# A two-helix minibinder against a peptidase C39 domain-containing protein

Target sequence: MRLRSNLKTSLFLACALGLAACSSTPSRLAGLPERVELNGVPTFRSEAYQSGPTSLASMLSQQGIVMTPGLLDKPLHLPGGEADLERNMQVLAREYGLMVYPLEAKLTAVLAQVAAGYPVMARIGGGLWSDAHYVVVVGFNQQKSTVLLRSGMDRRLLMSFSDFESKWKSAGSWAILTQRPSQLPANVDAQRWRDSANATAQAGQERAAAQALKVLAERK

Starting binder sequence: MTLEDLEKEIKFIYQMYMNSYLDMIQAKKEGDKEEYKDSKEFYKIDKKILEKLFKEYLKKYNQ

Predicted complex (target, then binder):
Amino acid sequence: MRLRSNLKTSLFLACALGLAACSSTPSRLAGLPERVELNGVPTFRSEAYQSGPTSLASMLSQQGIVMTPGLLDKPLHLPGGEADLERNMQVLAREYGLMVYPLEAKLTAVLAQVAAGYPVMARIGGGLWSDAHYVVVVGFNQQKSTVLLRSGMDRRLLMSFSDFESKWKSAGSWAILTQRPSQLPANVDAQRWRDSANATAQAGQERAAAQALKVLAERK
Amino acid sequence: MTLEDLEKEIKFIYQMYMNSYLDMIQAKKEGDKEEYKDSKEFYKIDKKILEKLFKEYLKKYNQ
């Protein structure tokens, strides 16, 4: 028996208090938890896959849609359709009945969604020395000032807040959610959600869009 | 998505699943703890993907 219920509790509390005392740093983003790591966001071995289809497959799979990056090639017109890839990925998510919700160009907007349990698909890179690519934000640590990414083969890429912000801005500050009708974004912008729902209706998913509008109307 | 699309992807994911398994076994023999952990995670991921694809294939086959 390692501990002894009281000794286990005392050791745990002592370690927690010691860490807090030794590394007590004010939260930089008030109202958000200190650390988040989302479960159930899969990754794919991506030696043969492009980062867009890989990231989209992660976003769709965590919504319970059976999907892989390889199954996305045809509906995304790959290879050869890369010029329209970003638009086509959003259209395809809508065709699956999801609300495609664009985020503001602020790190806090991204972190708020992750804290609400929602992975964020983002485009990063594309500076002078690298091509832009897609990633999925699945966690963060405020004390270490890092985000946790699914990025190609790297299931657990840690990137500093400043590096992420720089690479995200360099790529045009593009980030989206792909939401079921019941999954209102954190700090939802009502008009943006309605616009997202209307776009999903136009993609042929009128029932999902109507449900999303009902959920918005009935929010607390 | 057709039965042919699913069959092709099942074959591809089966290859990835077997490669992850063999990588895991090789890493264990070599005592490479980090490669073993990484390969084992991909083995679990690939296995789960394969199971989901196969279930989807059978669902469409029986329609």

The target is a peptidase C39 domain-containing protein from Gammaproteobacteria, and the binder is 63 residues long. Every complex described here was modelled, so the structures and binding outcomes are predictions rather than measurements.

The site consisted mostly of target loops, including Pro42 to Ser46, Tyr49, Val66 to Thr68, Arg155 and Arg156, with a helix supplying Gly70, Leu71 and Lys74. In the starting model, the binder's first helix ran from Asp5, paired with target Lys74, to Asp23, paired with target Arg45. Its second helix laid Phe42, Ile49, Lys52 and Leu53 against the loops. Each trial made one or two substitutions in the current lead, initially the starting design, and was compared with that lead.

## The binder's N-terminus and target Lys74

Trial 1 changed binder threonine 2 to tyrosine, and computed binding stayed about the same. Thr2, in the loop before the first helix, had only grazed target Lys74, and the tyrosine found no lasting partner. A large aromatic ring seemed to offer little at this edge of the interface, and the starting design remained the lead.

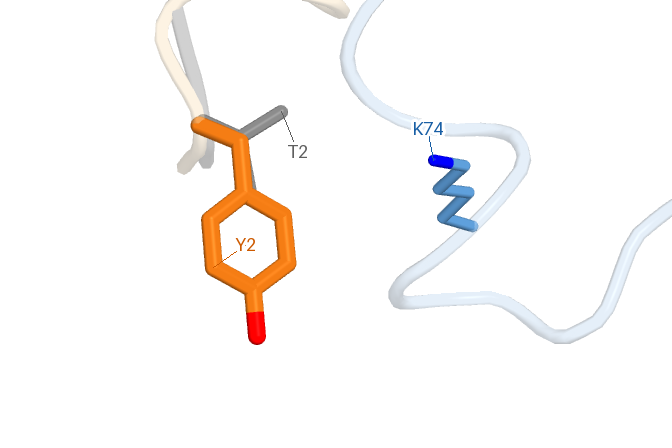
Threonine 2 to tyrosine near target Lys74, with the old side chain in gray, the new one in orange and target residues in blue. The close-ups each come from a single predicted structure, whose polar contacts are dashed; some don't hold up in repeat predictions, and the text doesn't count them.

In trial 2, binder aspartate 5 became histidine and glutamate 56 became glutamine. The result was a far poorer predicted binder, which was set aside. Asp5, on the first helix, had formed a salt bridge with target Lys74, while Glu56, on the second, only brushed target Val66. The variant could not be placed reliably on the target, so its contacts were unknown. Histidine is mostly neutral and cannot replace a carboxylate opposite lysine, making the salt bridge a plausible casualty, although neither substitution was tested alone.

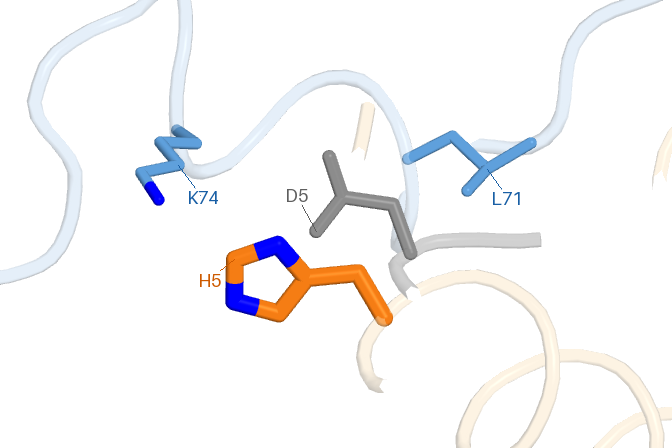
Aspartate 5 to histidine, with target Leu71 and Lys74.

## The surface around target Tyr49 and Thr68

Trial 3 paired binder glutamate 9 to leucine with aspartate 46 to glutamate. Computed binding went down sharply, and the lead was unchanged. From the first helix, Glu9 had hydrogen-bonded to target Tyr49 and Thr68 while resting against Thr68, Gly70 and Leu71. Asp46, on the second helix, had scarcely reached target Arg45. No dependable binding arrangement emerged. Leucine offers bulk but cannot accept hydrogen bonds from two hydroxyl groups, so position 9 was the likelier source of the loss.

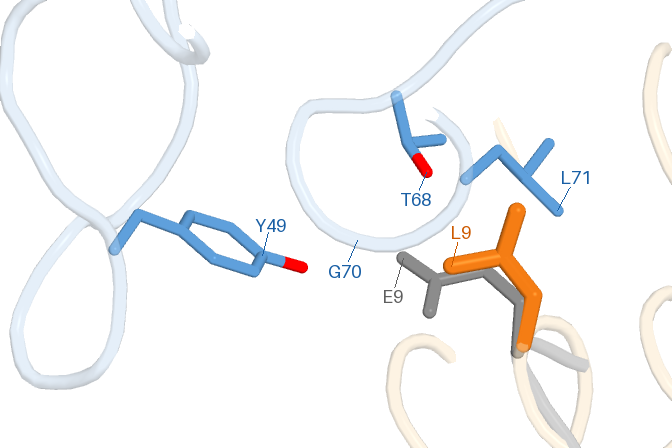
Glutamate 9 to leucine, laid onto the earlier design's pose, with target Tyr49, Thr68, Gly70 and Leu71.

Binder methionine 16 to arginine and leucine 53 to valine made up trial 4. The modelled interaction got much weaker, and both were dropped. Met16, midway along the first helix, had lightly touched target Arg45 and Glu47, and Leu53, on the second, had leaned on target Thr68. The variant's placement was too uncertain to interpret. Arginine might have been repelled by Arg45, or the shorter valine might have fallen short of Thr68.

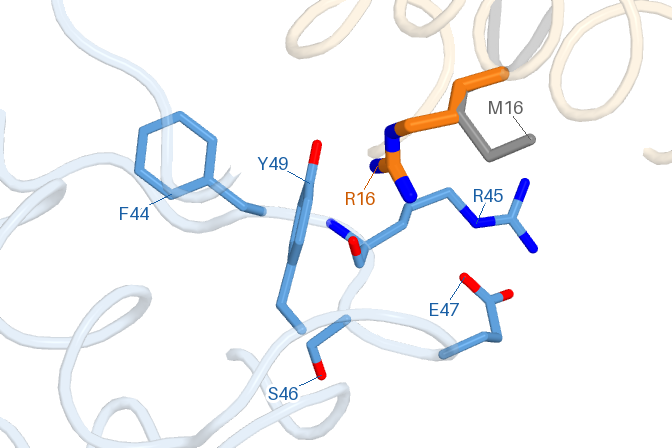
Methionine 16 to arginine, laid onto the earlier design's pose, with target Phe44, Arg45, Ser46, Glu47 and Tyr49.

Trial 5 replaced binder glutamate 9 with valine and leucine 53 with glutamine, a combination expected to reduce affinity greatly. It was not kept. Both original residues had met target Thr68, and the model found no convincing position for the variant. Valine cannot make the hydrogen bonds of Glu9, and glutamine is polar where Leu53 had offered a hydrophobic surface. Either change could have disrupted this patch.

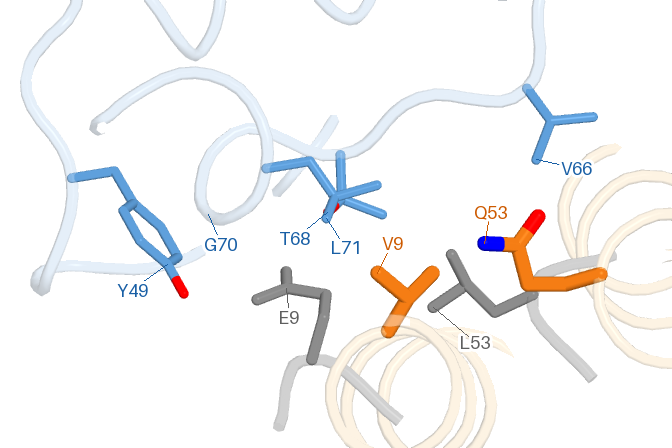
Glutamate 9 to valine and leucine 53 to glutamine, with target Tyr49, Val66, Thr68, Gly70 and Leu71.

With binder glutamate 9 to tyrosine and isoleucine 13 to leucine in trial 6, computed binding fell steeply, so the lead stood. Ile13, a helical turn beyond Glu9, had made only slight contact with target Tyr49. Again the docking was unreliable. Tyrosine can form hydrogen bonds, but its rigid, uncharged ring is a poor copy of glutamate. The results so far suggested that position 9 needed both the shape and the carboxylate of Glu9, though it was never changed alone.

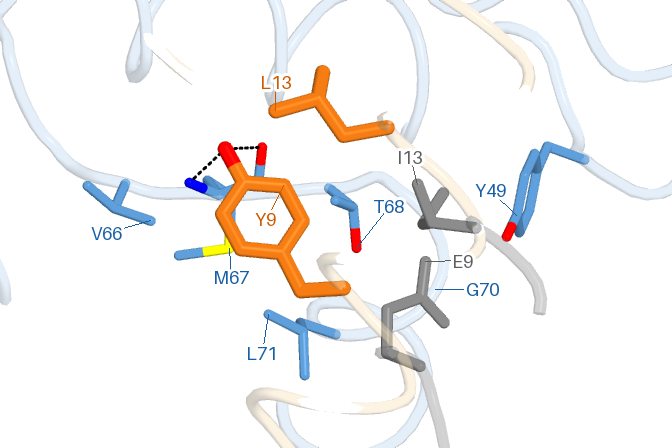
Glutamate 9 to tyrosine and isoleucine 13 to leucine, with target Tyr49, Val66, Met67, Thr68, Gly70 and Leu71.

Trial 7 combined binder isoleucine 13 to proline with lysine 52 to isoleucine. This was a much poorer predicted binder and went no further. Ile13 had sat at the margin of target Tyr49, and Lys52, on the second helix, had lain against target Val66. The variant had no trustworthy bound arrangement. Proline lacks the backbone NH that a helix needs and may have distorted the first helix, though a cost from replacing Lys52 could not be excluded.

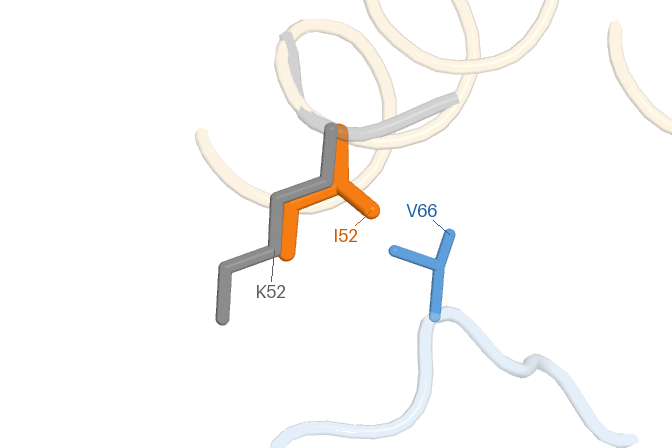
Lysine 52 to isoleucine, laid onto the earlier design's pose, with target Val66.

In trial 8, the sole substitution was binder isoleucine 13 to threonine, and the modelled interaction got weaker. The faint contact with target Tyr49 disappeared and nothing steady replaced it. Since threonine is smaller and more polar, the position probably benefited from hydrophobic bulk. The starting design stayed in the lead.

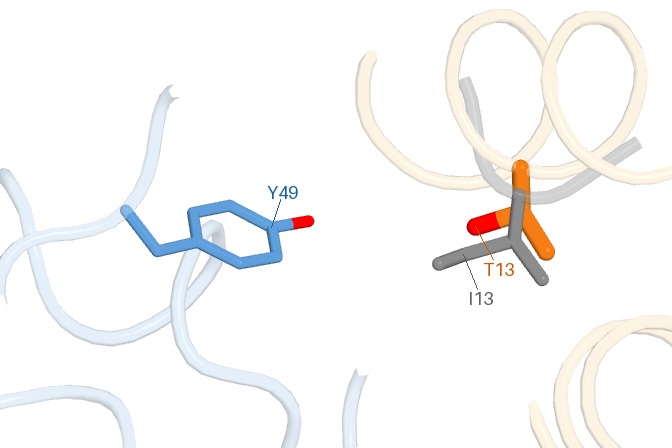
Isoleucine 13 to threonine, with target Tyr49.

## Along the helices, from target Leu71 to Arg155

Trial 9 changed binder isoleucine 13 to leucine and aspartate 23 to glutamate. Computed binding went up, and the variant became the current lead. Leu13 settled against target Thr68. Asp23 had formed a salt bridge with target Arg45 alone, whereas Glu23, one methylene longer, paired with both Arg45 and Arg155.

The binder also shifted. Its Glu9 gained a hydrogen bond to the backbone of target Gly70, its Met16 met Phe44, and its Glu35 formed a salt bridge with Arg155. Binder Glu41 lost its contact with Arg155, and binder Phe42 its contact with Arg45. Longer reach at 23 and a better hydrophobic fit at 13 were both plausible contributors, and the credit could not be divided. The presence of Leu13 here did suggest that the tyrosine had been the problem in trial 6.

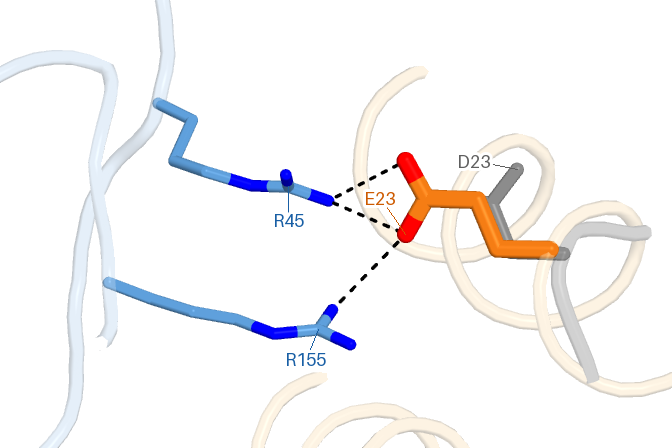
Aspartate 23 to glutamate, with the old binder laid onto the new pose, beside target Arg45 and Arg155.

Binder leucine 6 to isoleucine and glutamate 35 to methionine, in trial 10, gave a poorer predicted binder that was not carried forward. Leu6, early in the first helix, had nestled against target Leu71, which isoleucine hardly reached. On the second helix, the uncharged Met35 lost the salt bridge to target Arg155 and found no stable substitute. The binder moved, restoring the contact of its Phe42 with target Arg45 but losing those of Glu9 with the Gly70 backbone, Leu13 with Thr68 and Met16 with Phe44. Loosening either end of the interface could have caused this.

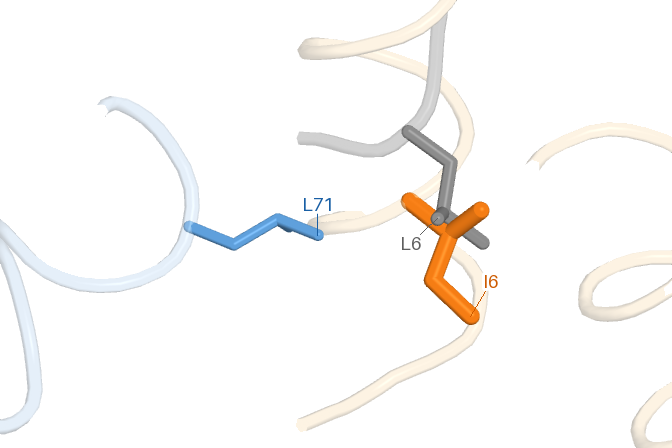
Leucine 6 to isoleucine, with target Leu71.

Trial 11 introduced binder asparagine 19 to glutamate and glutamate 56 to alanine. Together they were expected to enhance affinity, and both entered the current lead. Asn19, on the first helix, had no regular target partner, and Glu19 only skimmed target Arg45. Ala56 touched target Val66 as lightly as Glu56 had. These contacts did not explain the gain. A negative charge near Arg45 may have helped, as may the tendency of both new residues to form helices.

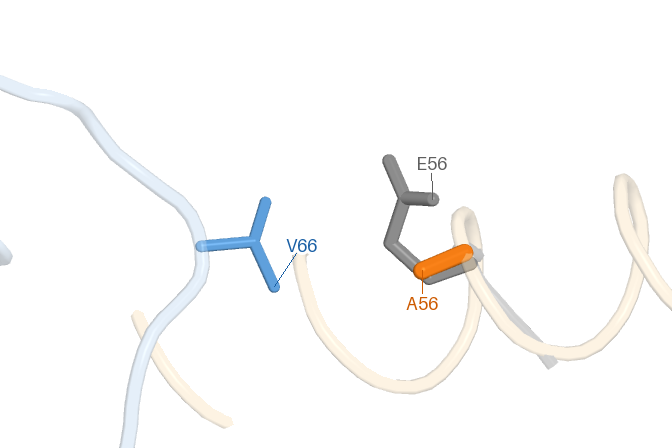
Glutamate 56 to alanine, with target Val66.

## The target loop from Pro42 to Arg45

Trial 12 changed only binder methionine 16, to glutamine. The modelled interaction got stronger, making this the current lead. Met16 had rested on target Phe44, whereas Gln16 hydrogen-bonded to the backbone of target Thr43 and Arg45. Loops often leave backbone groups exposed, and a neutral amide that both donates and accepts hydrogen bonds probably suited them better than methionine. The arginine of trial 4 offered only side-chain donors and a positive charge. Elsewhere, binder Asp38 lost a salt bridge with target Arg155, while binder Glu41 was relieved of a close approach to the like-charged target Glu37.

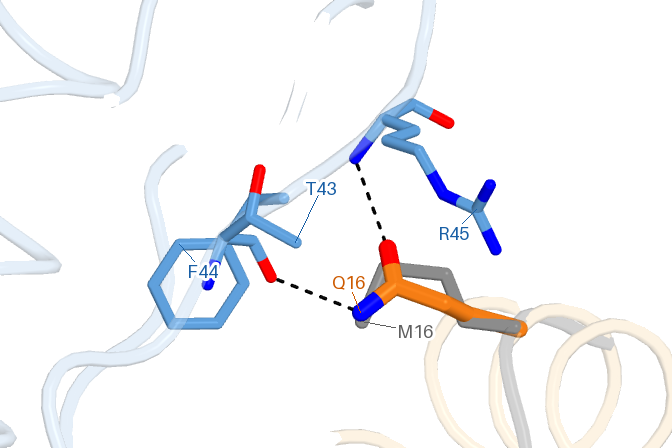
Methionine 16 to glutamine, with target Thr43, Phe44 and Arg45.

In trial 13, binder phenylalanine 42 became threonine and aspartate 46 became glutamine. Computed binding went down, and the lead was retained. The ring of Phe42 had lain against target Thr43, Arg150, Arg155 and Arg156, but the small threonine reached only target Pro42. Gln46 hydrogen-bonded to the backbone of Thr43, a residue Asp46 had merely grazed.

Binder Phe12 gained contact with target Pro69, and Gln16 with Phe44 and Arg45. However, binder Leu6 left Leu71, Glu9 no longer lay snugly against Thr68, and Phe12 left Arg45. Aromatic rings sit well against arginine side chains, and the new contacts apparently did not make up for those lost.

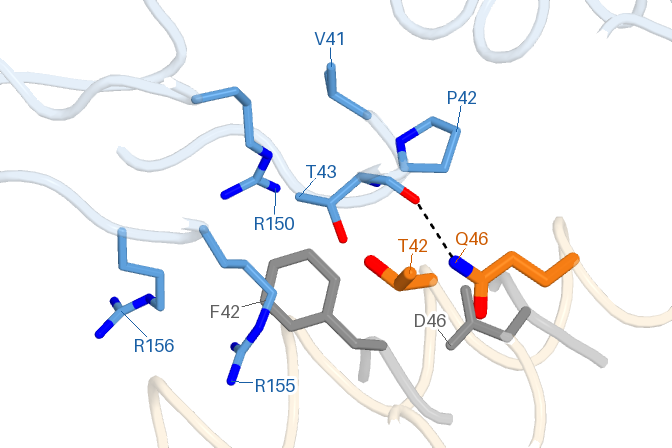
Phenylalanine 42 to threonine and aspartate 46 to glutamine, with target Val41, Pro42, Thr43, Arg150, Arg155 and Arg156.

Trial 14 took binder phenylalanine 42 to methionine and isoleucine 49 to histidine. The pair was expected to reduce affinity severely and was discarded. Of the ring's partners, Met42 kept only target Arg155. Ile49 had covered target Pro42 and Phe44; His49 kept Phe44 and hydrogen-bonded to the backbone of target Met67. Binder Ser39 lost its hydrogen bond to Arg155, and binder Leu53 came away from Val66 and Thr68. As in trial 13, a new hydrogen bond seemed poor compensation for lost packing, though neither substitution could be blamed alone.

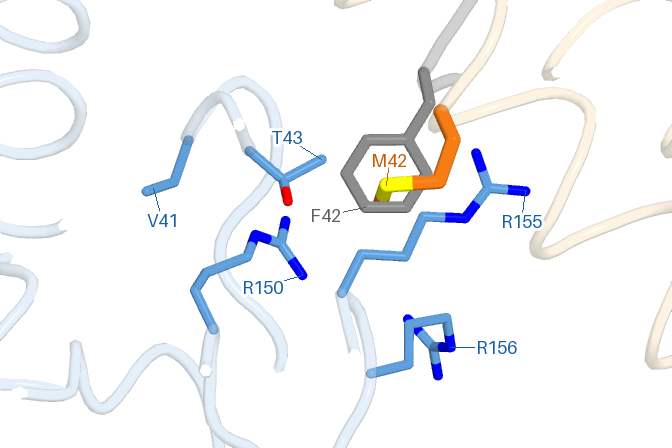
Phenylalanine 42 to methionine, with target Val41, Thr43, Arg150, Arg155 and Arg156.

## The rim beside target Lys74

Trial 15 replaced binder threonine 2 with aspartate, leaving the modelled interaction essentially unchanged and the lead in place. Asp2 formed a salt bridge with target Lys74, where threonine had made only a glancing contact. An ion pair at an exposed edge competes with water and may add little, particularly when binder Asp5 already engages the same lysine.

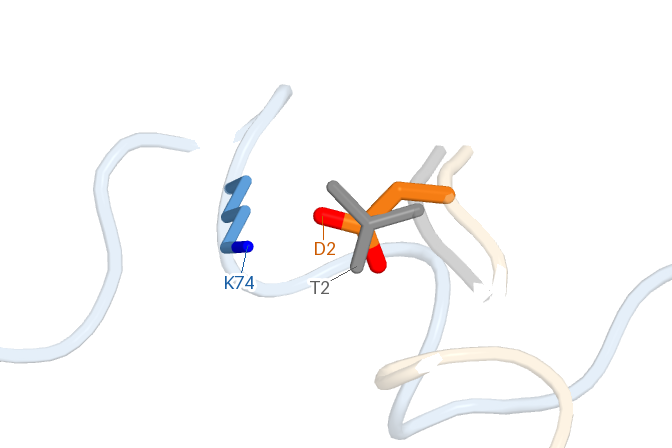
Threonine 2 to aspartate, with target Lys74.

## The assembled interface

The best design came from trial 12. It carried isoleucine 13 to leucine, methionine 16 to glutamine, asparagine 19 to glutamate, aspartate 23 to glutamate and glutamate 56 to alanine. It was a far better predicted binder than the starting design, and its interface was modelled with confidence.

Final binder sequence: MTLEDLEKEIKFLYQQYMESYLEMIQAKKEGDKEEYKDSKEFYKIDKKILEKLFKAYLKKYNQ

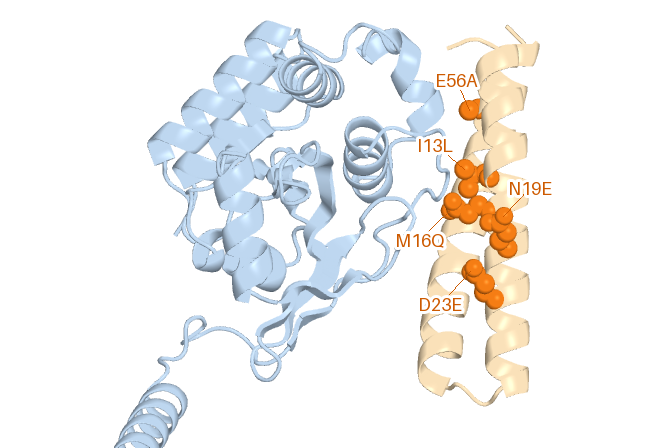
The whole final complex, with the target in pale blue, the binder in pale orange and side chains that differ from the start as orange spheres.

## What this target wants from a binder

The predictions favor precisely placed polar groups on the binder's first helix: glutamate at 9 for target Tyr49, Thr68 and the Gly70 backbone, and glutamine at 16 for the backbone of Thr43 and Arg45. They also favor acidic side chains facing the target's basic ones, with binder Asp5 at Lys74, Glu23 between Arg45 and Arg155, and Glu35 at Arg155.

Around these, the models favor substantial hydrophobic side chains. In the final complex, binder Leu6 met target Leu71, Phe12 and Leu13 met Phe44, Ile49 covered Pro42 and Phe44, and Leu53 covered Val66 and Thr68. The aromatic ring of binder Phe42 lay against the target's arginine cluster.

The predictions argue against replacing binder Glu9 or Phe42, shrinking the side chain at 13 or 53, putting proline in the first helix, or removing an acid from an existing salt bridge. Most of that evidence came from paired substitutions, so the individual causes remain inferences. At binder position 2, neither a ring nor an extra salt bridge appreciably changed computed binding.